Editing a minibinder against plastocyanin

The target is plastocyanin from Halobacteriales, possibly one domain of it: MTGSTRRRVLAGLGAAATGALAGCSGDGPEGDVQVGPGGANAFDPEEHTVGVGGTVTWVFASPNHNVSGVPDHSPRTSIPDGTDPFASYGVDGSPNETAEQGSTFEHTFETPGEYTYVCIPHVRQGMVGTIVVEE

The starting binder: DEEYRDKLLDEIVKALENDDEEAFKKATFKLWGLKFLAKKKNDEMFYAMIGAEFRRRIKEAKEKVSEERFKKYMKINKEIFSRLEKIEELLQ

Predicted structure:
């Protein structure tokens, strides 16, 4: 692959990327949920579904965000009774900590149900998401 | 009011370390009252930080007291939190 590789790569990437701009789902190979895409105070998609035992990956697309499914840290969160809370800053960590742009956070969901989570710094602006875990 | 929160946390830890039940009850009641006020005002970060700072300070203090004293005071704390939670529900 010599001499013309750069042009074919650029043409392929440009065309594929622009053709996919209509959707609300921002899932890439690196993650399932985009946190703050374009600097917005939002999770994209707002709702994401996995099967029991599925791992969800959040990708921090902009700075100043976190992921929090900890009822003690926000009354806007809701997780099924008896399930583990989750937080990008760690459930024993500080809710004012935000993740670096380009970093990821993962959580594996073992119990069916609906998990409502937030970005603590931006929950007042409506930055709320949902994971639906199906049997 | 982060300064007031931190003052209450200092009082709570000191009371636990000194086996002062009445001081612990008074400061804990005020702290959880402050958390429910933050909820009512939609002060999301202050609400979150009260719980997180209490957990951090109590974990540190746990290493300085007997297990029996720690369990006694955590039972008192749970009772106070539960009482305030009921009051908050009745005021809605």
């Amino acid at each position: 692959m010599t001499g013309s590789t750069r042009r074919r790569v650029l043409a392929g990437l440009g065309a594929a990327a622009t053709g996919a701009l209509a959707g609300c789902s921002g899932d890439g190979p690196e993650g399932d949920v985009q946190v703050g895409p374009g600097g917005a105070n939002a999770f994209d998609p707002e709702e994401h579904t996995v099967g029991v035992g599925g791992t969800v990956t959040w990708v921090f697309a902009s700075p100043n965000h976190n992921v929090s499914g900890v009822p003690d840290h926000s009354p806007r969160t809701s997780i099924p009774d008896g399930t583990d809370p989750f937080a990008s800053y760690g459930v024993d960590g500080s809710p004012n900590e935000t993740a670096e742009q380009g970093s990821t956070f993962e959580h594996t969901f073992e119990t069916p149900g609906e998990y409502t989570y937030v970005c603590i710094p931006h929950v007042r602006q409506g930055m709320v998401g949902t994971i639906v875990v199906e049997e | 009011d982060e300064e007031y929160r931190d003052k209450l946390l200092d009082e709570i830890v000191k009371a636990l370390e000194n086996d002062d039940e009445e001081a612990f009850k008074k400061a804990t009641f005020k702290l959880w009252g402050l958390k429910f006020l933050a909820k009512k005002k939609n002060d999301e970060m202050f609400y979150a930080m009260i719980g997180a700072e209490f957990r951090r300070r109590i974990k540190e203090a746990k290493e300085k007291v007997s297990e029996e004293r720690f369990k006694k005071y955590m039972k008192i704390n749970k009772e106070i939190f539960s009482r305030l939670e009921k009051i908050e529900e009745l005021l809605q």

All structures and binding effects described here are computed predictions, and none has been measured.

Design 1. Problem: The binder's Lys35, in helix 2, hydrogen-bonds to the backbone of the target's Asp72, and its Glu44, in helix 3, rests against the target's Val123. What do the edits Lys35Glu and Glu44Leu do? Solution: The design is predicted to bind much more weakly, so the starting binder remains the current lead. No reliable complex emerges. Glutamate cannot donate lysine's hydrogen bond and may repel Asp72, though either edit could be responsible.

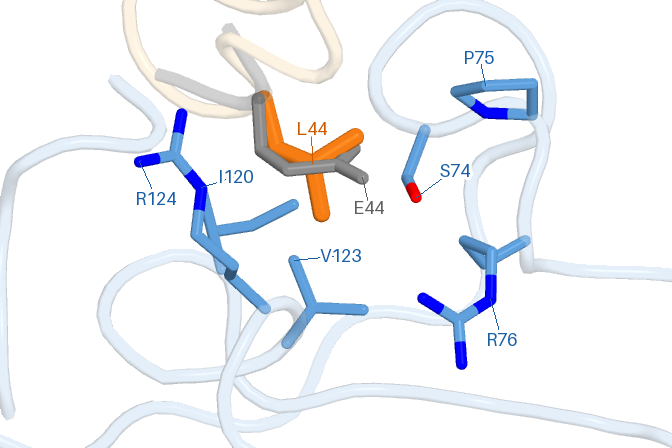
Glu44Leu overlaid on the earlier pose near the target's Val123 and Arg124, with the old side chain gray, the new one orange and target residues blue. Only one of the repeated predictions is pictured each time, with dashes for its possible hydrogen bonds; the text follows the consensus of the predictions, so the two can differ.

Design 2. Problem: The binder's Lys39, in helix 2, leans on the target's Pro75, while its Tyr47, in helix 3, covers the target's His73, Ser74 and Pro75. How do Lys39Leu and Tyr47Leu fare? Solution: They are expected to hurt badly, leaving the binder's placement uncertain. Leucine may lack both lysine's reach and tyrosine's broad, flat face.

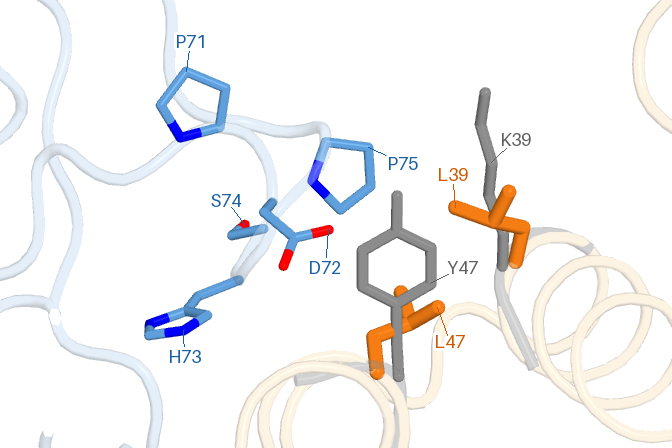
Tyr47Leu and Lys39Leu overlaid on the earlier pose, along the target's Pro71 to Pro75.

Design 3. Problem: The binder's Lys35 bonds to the target's Asp72 backbone, and its Met45, in helix 3, nestles among the target's Pro95, Asn96, Ile120 and Pro121. What follows from Lys35Arg and Met45Leu? Solution: Predicted binding is weaker. Arg35 preserves the hydrogen bond, but Leu45 reaches only Asn96, suggesting that a branched side chain fits this patch less well than flexible methionine.

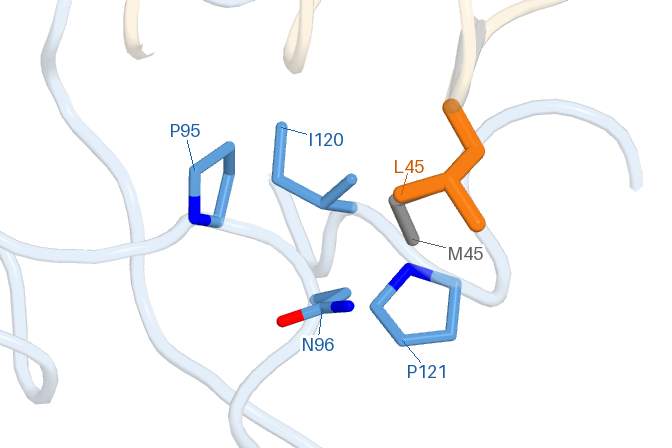
Met45Leu beside the target's Pro95, Asn96, Ile120 and Pro121.

Design 4. Problem: The binder's Asp6, in helix 1, has no lasting contact with the target, while Met45 occupies the patch around the target's Ile120. What happens with Asp6Asn and Met45Phe? Solution: The design is predicted to bind far more weakly, and its position cannot be trusted. A rigid ring may not fit where methionine bends, although Asp6Asn is not tested separately.

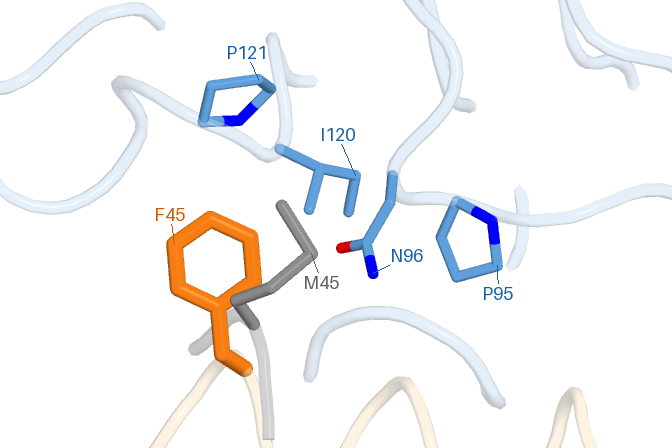
Met45Phe with the target's Pro95, Asn96, Ile120 and Pro121.

Design 5. Problem: Along helix 3, the binder's Met45 meets that same patch, and its Arg55 lies against the target's Asp92 in a salt bridge. What is the effect of Met45Asn and Arg55Gly? Solution: A large loss of binding is predicted, with no dependable complex. Short, polar asparagine probably sacrifices hydrophobic packing, while glycine removes the charge and may loosen the helix.

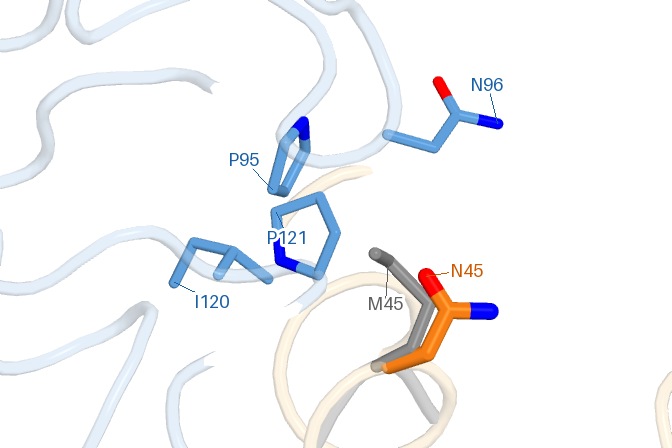
Met45Asn overlaid on the earlier pose, by the target's Pro95, Asn96, Ile120 and Pro121.

Design 6. Problem: The binder's Ala23, in helix 2, makes no regular target contact, and its Gly51, in helix 3, only grazes the target's Asp72. What do Ala23Gly and Gly51His bring? Solution: This design is predicted to bind much more tightly and becomes the current lead, carrying both edits forward. His51 presses against Asp72 and hydrogen-bonds to it, while Gly23 stays out of contact. The binder's Arg55 keeps its salt bridge to the target's Asp92 but stops packing there. Histidine plausibly fills a gap with a polar partner for the acid, though the paired edits leave the credit uncertain.

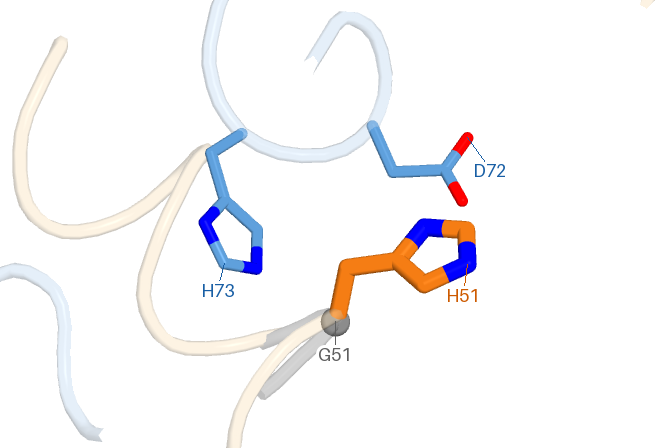
Gly51His beside the target's Asp72 and His73.

Design 7. Problem: The binder's Arg5, in helix 1, has no consistent target contact, and its Met45 still sits between the target's Pro95 and Pro121. How do Arg5Ile and Met45Lys compare with the current lead? Solution: They are expected to hurt severely, and no convincing arrangement is found. Lysine is long and flexible like methionine, but its charge probably suits this largely nonpolar patch poorly.

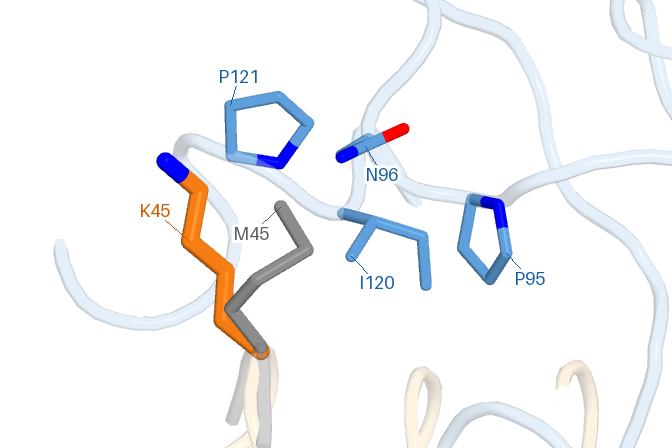
Met45Lys overlaid on the earlier pose, among the target's Pro95, Asn96, Ile120 and Pro121.

Design 8. Problem: The binder's loop residue Asn42 hydrogen-bonds through its backbone to the target's Arg124, and its His51 engages the target's Asp72. What comes of Asn42Gly and His51Gly? Solution: Predicted binding falls far below that of the current lead. Gly42 retains the backbone bond and the binder's Arg55 again packs against the target's Asp92, but Gly51 loses hold of Asp72. This supports histidine as the likely source of the gain in design 6.

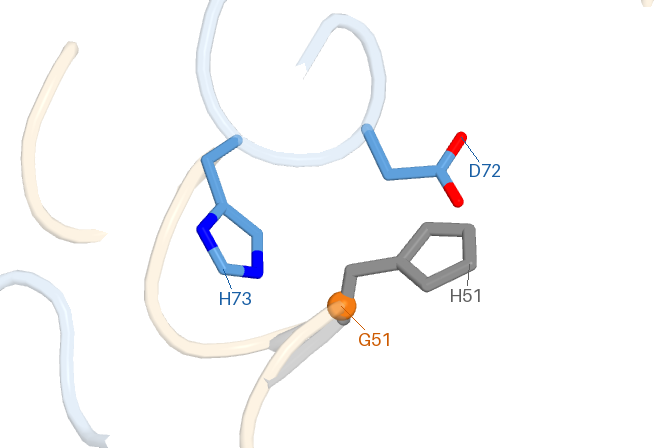
His51Gly beside the target's Asp72 and His73.

Design 9. Problem: The binder's Glu44 touches the target's Val123, and its Ala48, in helix 3, tucks against the target's His73, Pro95 and Ile120. What do Glu44Arg and Ala48Asn do? Solution: The design is predicted to bind much more weakly and has no reliable placement. Asparagine may crowd alanine's small space, and arginine may be repelled by the target's nearby Arg124.

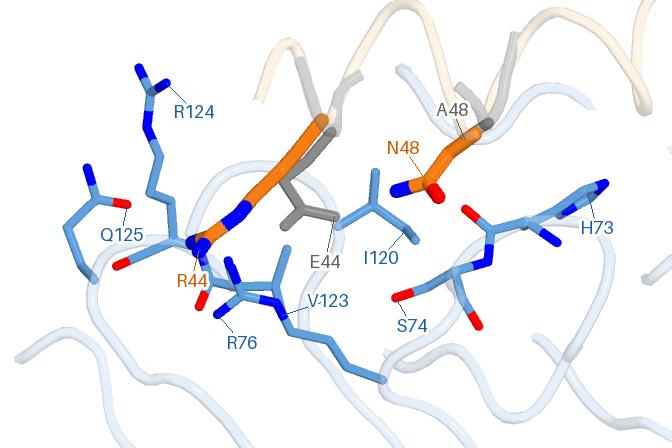
Ala48Asn and Glu44Arg overlaid on the earlier pose, near the target's His73, Ile120, Val123 and Arg124.

Design 10. Problem: The binder's Glu44 meets the target's Val123, and its Met45 spans the target's Pro95, Asn96, Ile120 and Pro121. How do Glu44Trp and Met45Val turn out? Solution: Together they are expected to hurt. Trp44 adds contact with the target's Pro75 and Arg124, but Val45 misses both of methionine's prolines. The binder's Lys35 loses its bond to the target's Asp72, its His51 bonds to that residue's backbone instead of its side chain, and its Ala52 leaves the target's His73. Tryptophan's extra surface apparently cannot offset these disturbances.

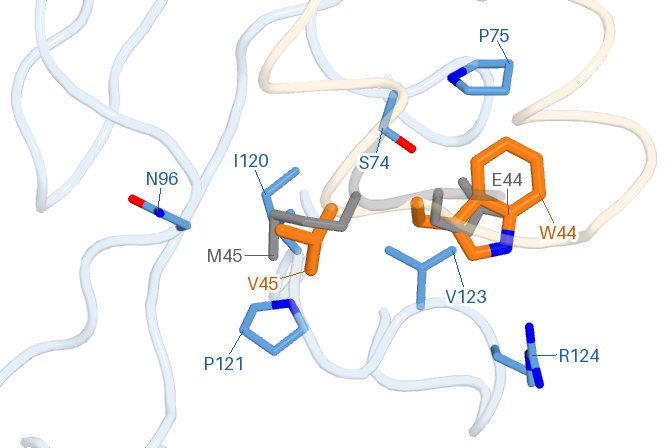
Glu44Trp and Met45Val with the target's Pro75, Asn96, Ile120, Val123 and Arg124.

Design 11. Problem: The binder's Glu44 lies on the target's Val123, and its Met49, in helix 3, on the target's Pro95 and Asn96. What results from Glu44Leu and Met49Phe? Solution: Much weaker binding is predicted. Both new residues keep the old partners, and Leu44 also reaches the target's Pro75. However, the binder's Met45 loses the target's Pro95 and Pro121, and its Ala48 loses the target's Ile120. The edits may nudge helix 3 out of its close fit.

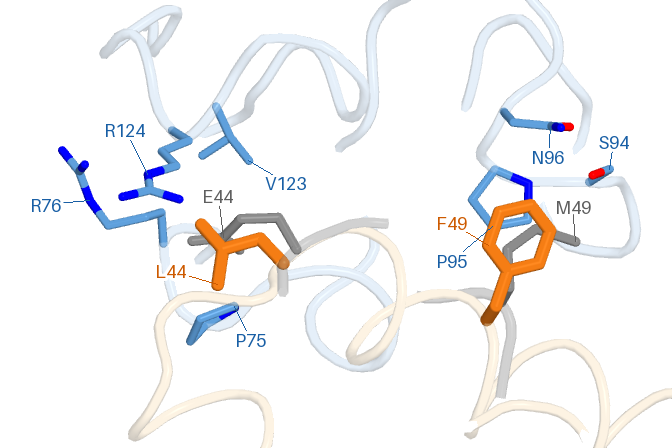
Glu44Leu and Met49Phe with the target's Pro75, Pro95, Asn96 and Val123.

Design 12. Problem: The binder's Asn42 makes a backbone hydrogen bond to the target's Arg124, while its Ile50, in helix 3, has no persistent target contact. What do Asn42Gly and Ile50Thr yield? Solution: The design is predicted to bind more tightly and, with both edits, becomes the current lead. Gly42 merely brushes Arg124 and Thr50 stays out of contact, so the contacts do not explain the gain. Asn42Gly is evidently tolerated here, which further implicates the missing histidine in design 8.

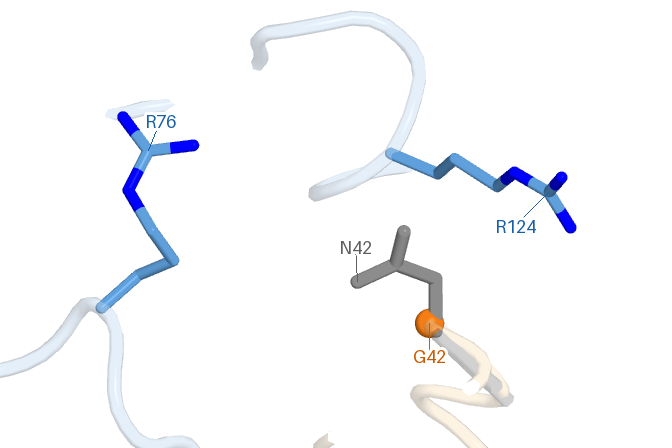
Asn42Gly near the target's Arg76 and Arg124.

Design 13. Problem: The binder's Tyr47 covers the target's His73 to Pro75, and its Arg55 forms a salt bridge with the target's Asp92. What happens with Tyr47Asn and Arg55Gln? Solution: The edits are expected to hurt greatly, and the modelled complex becomes unreliable. Both replacements can hydrogen-bond, but that probably cannot stand in for an aromatic surface and a positive charge.

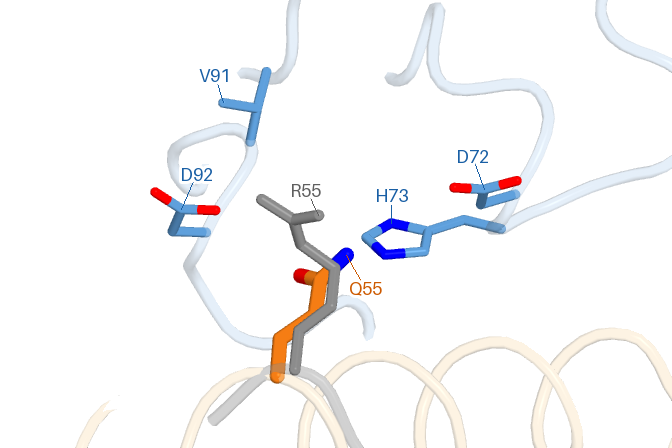
Arg55Gln overlaid on the earlier pose, near the target's Asp72, His73 and Asp92.

Design 14. Problem: The binder's Ala48 fits against the target's His73, Pro95 and Ile120, and its Arg55 pairs with the target's Asp92. How do Ala48Leu and Arg55Glu fare? Solution: Predicted binding drops steeply, with no trustworthy placement. Leucine, like asparagine before it, may be too large for position 48, and glutamate would face another negative charge.

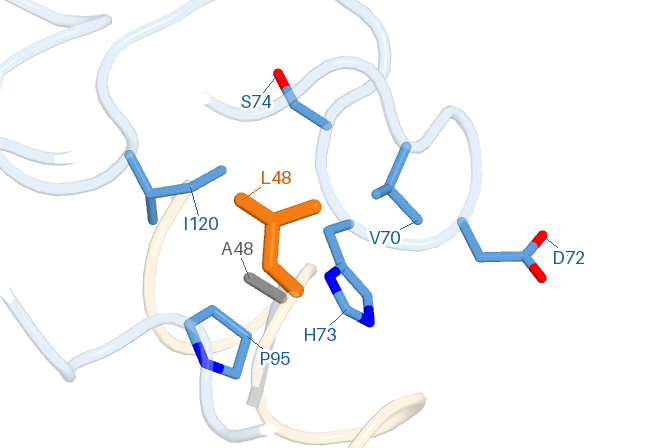
Ala48Leu overlaid on the earlier pose, among the target's His73, Pro95 and Ile120.

Design 15. Problem: The binder's Lys39 rests on the target's Pro75, and its Arg55 bridges to the target's Asp92. What follows from Lys39Val and Arg55Ala? Solution: The design is predicted to bind far more weakly, and where it sits is unclear. Both side chains are shorter and uncharged, so they probably fall short of their partners.

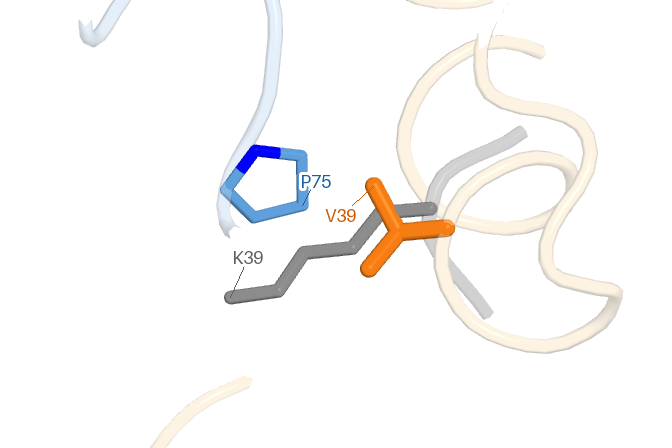
Lys39Val with the target's Pro75.

Design 16. Problem: The binder's Lys39 contacts the target's Pro75, and its Ala52, in helix 3, sits against the target's His73 and Pro95. What do Lys39Trp and Ala52Gln do? Solution: They are expected to hurt badly. Trp39 touches the target's Pro75 and Arg76. Gln52 hydrogen-bonds to the backbone of the target's Asp92 and Gly93 and packs against Gly93 and Pro95, but leaves His73. The binder's Glu44 gains the target's Arg124, yet its Ala48 loses the target's Ile120 and its Lys59, in helix 3, loses a salt bridge to Asp92. The added bulk may displace the helix.

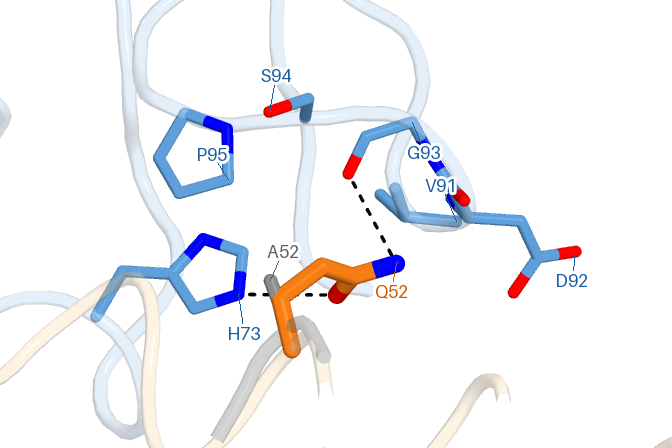
Ala52Gln with the target's His73, Asp92, Gly93 and Pro95.

The best overall is design 12, which carries Ala23Gly, Asn42Gly, Ile50Thr and Gly51His. It has a confidently modelled interface and is predicted to bind much more tightly than the starting binder.

Its sequence: DEEYRDKLLDEIVKALENDDEEGFKKATFKLWGLKFLAKKKGDEMFYAMTHAEFRRRIKEAKEKVSEERFKKYMKINKEIFSRLEKIEELLQ

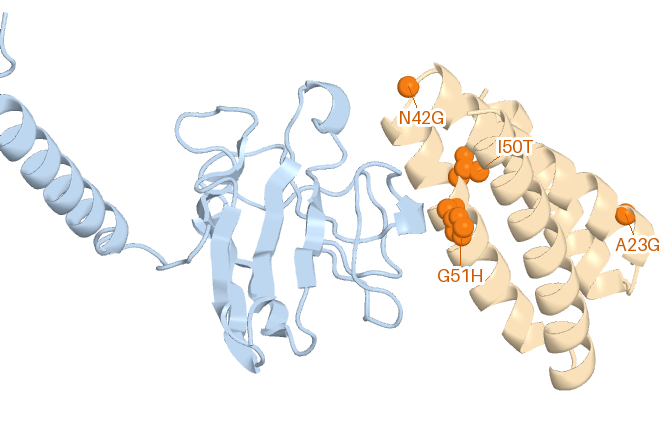
The whole final complex, with the target pale blue, the binder pale orange and side chains that differ from the start as orange spheres.

For this target, the predictions favor a closely seated helix 3 with polar partners for the target's acids. On the binder, that means histidine at 51 and a hydrogen-bond donor such as Lys35 for the target's Asp72, plus positive Arg55 and Lys59 for the target's Asp92. The binder's flexible Met45 suits the target's Pro95, Asn96, Ile120 and Pro121, with Met49 alongside and small alanines at 48 and 52. Its aromatic Tyr47 and long Lys39 cover the target's Pro75, and no design replacing its Glu44, beside the target's Val123, improves predicted binding.

Because the edits come in pairs, these individual preferences are inferences. The predictions argue against branched, aromatic or polar replacements for Met45, extra bulk at 48 or 52, and removing His51 or the charge at 55. They also disfavor adding contacts at the cost of the existing fit.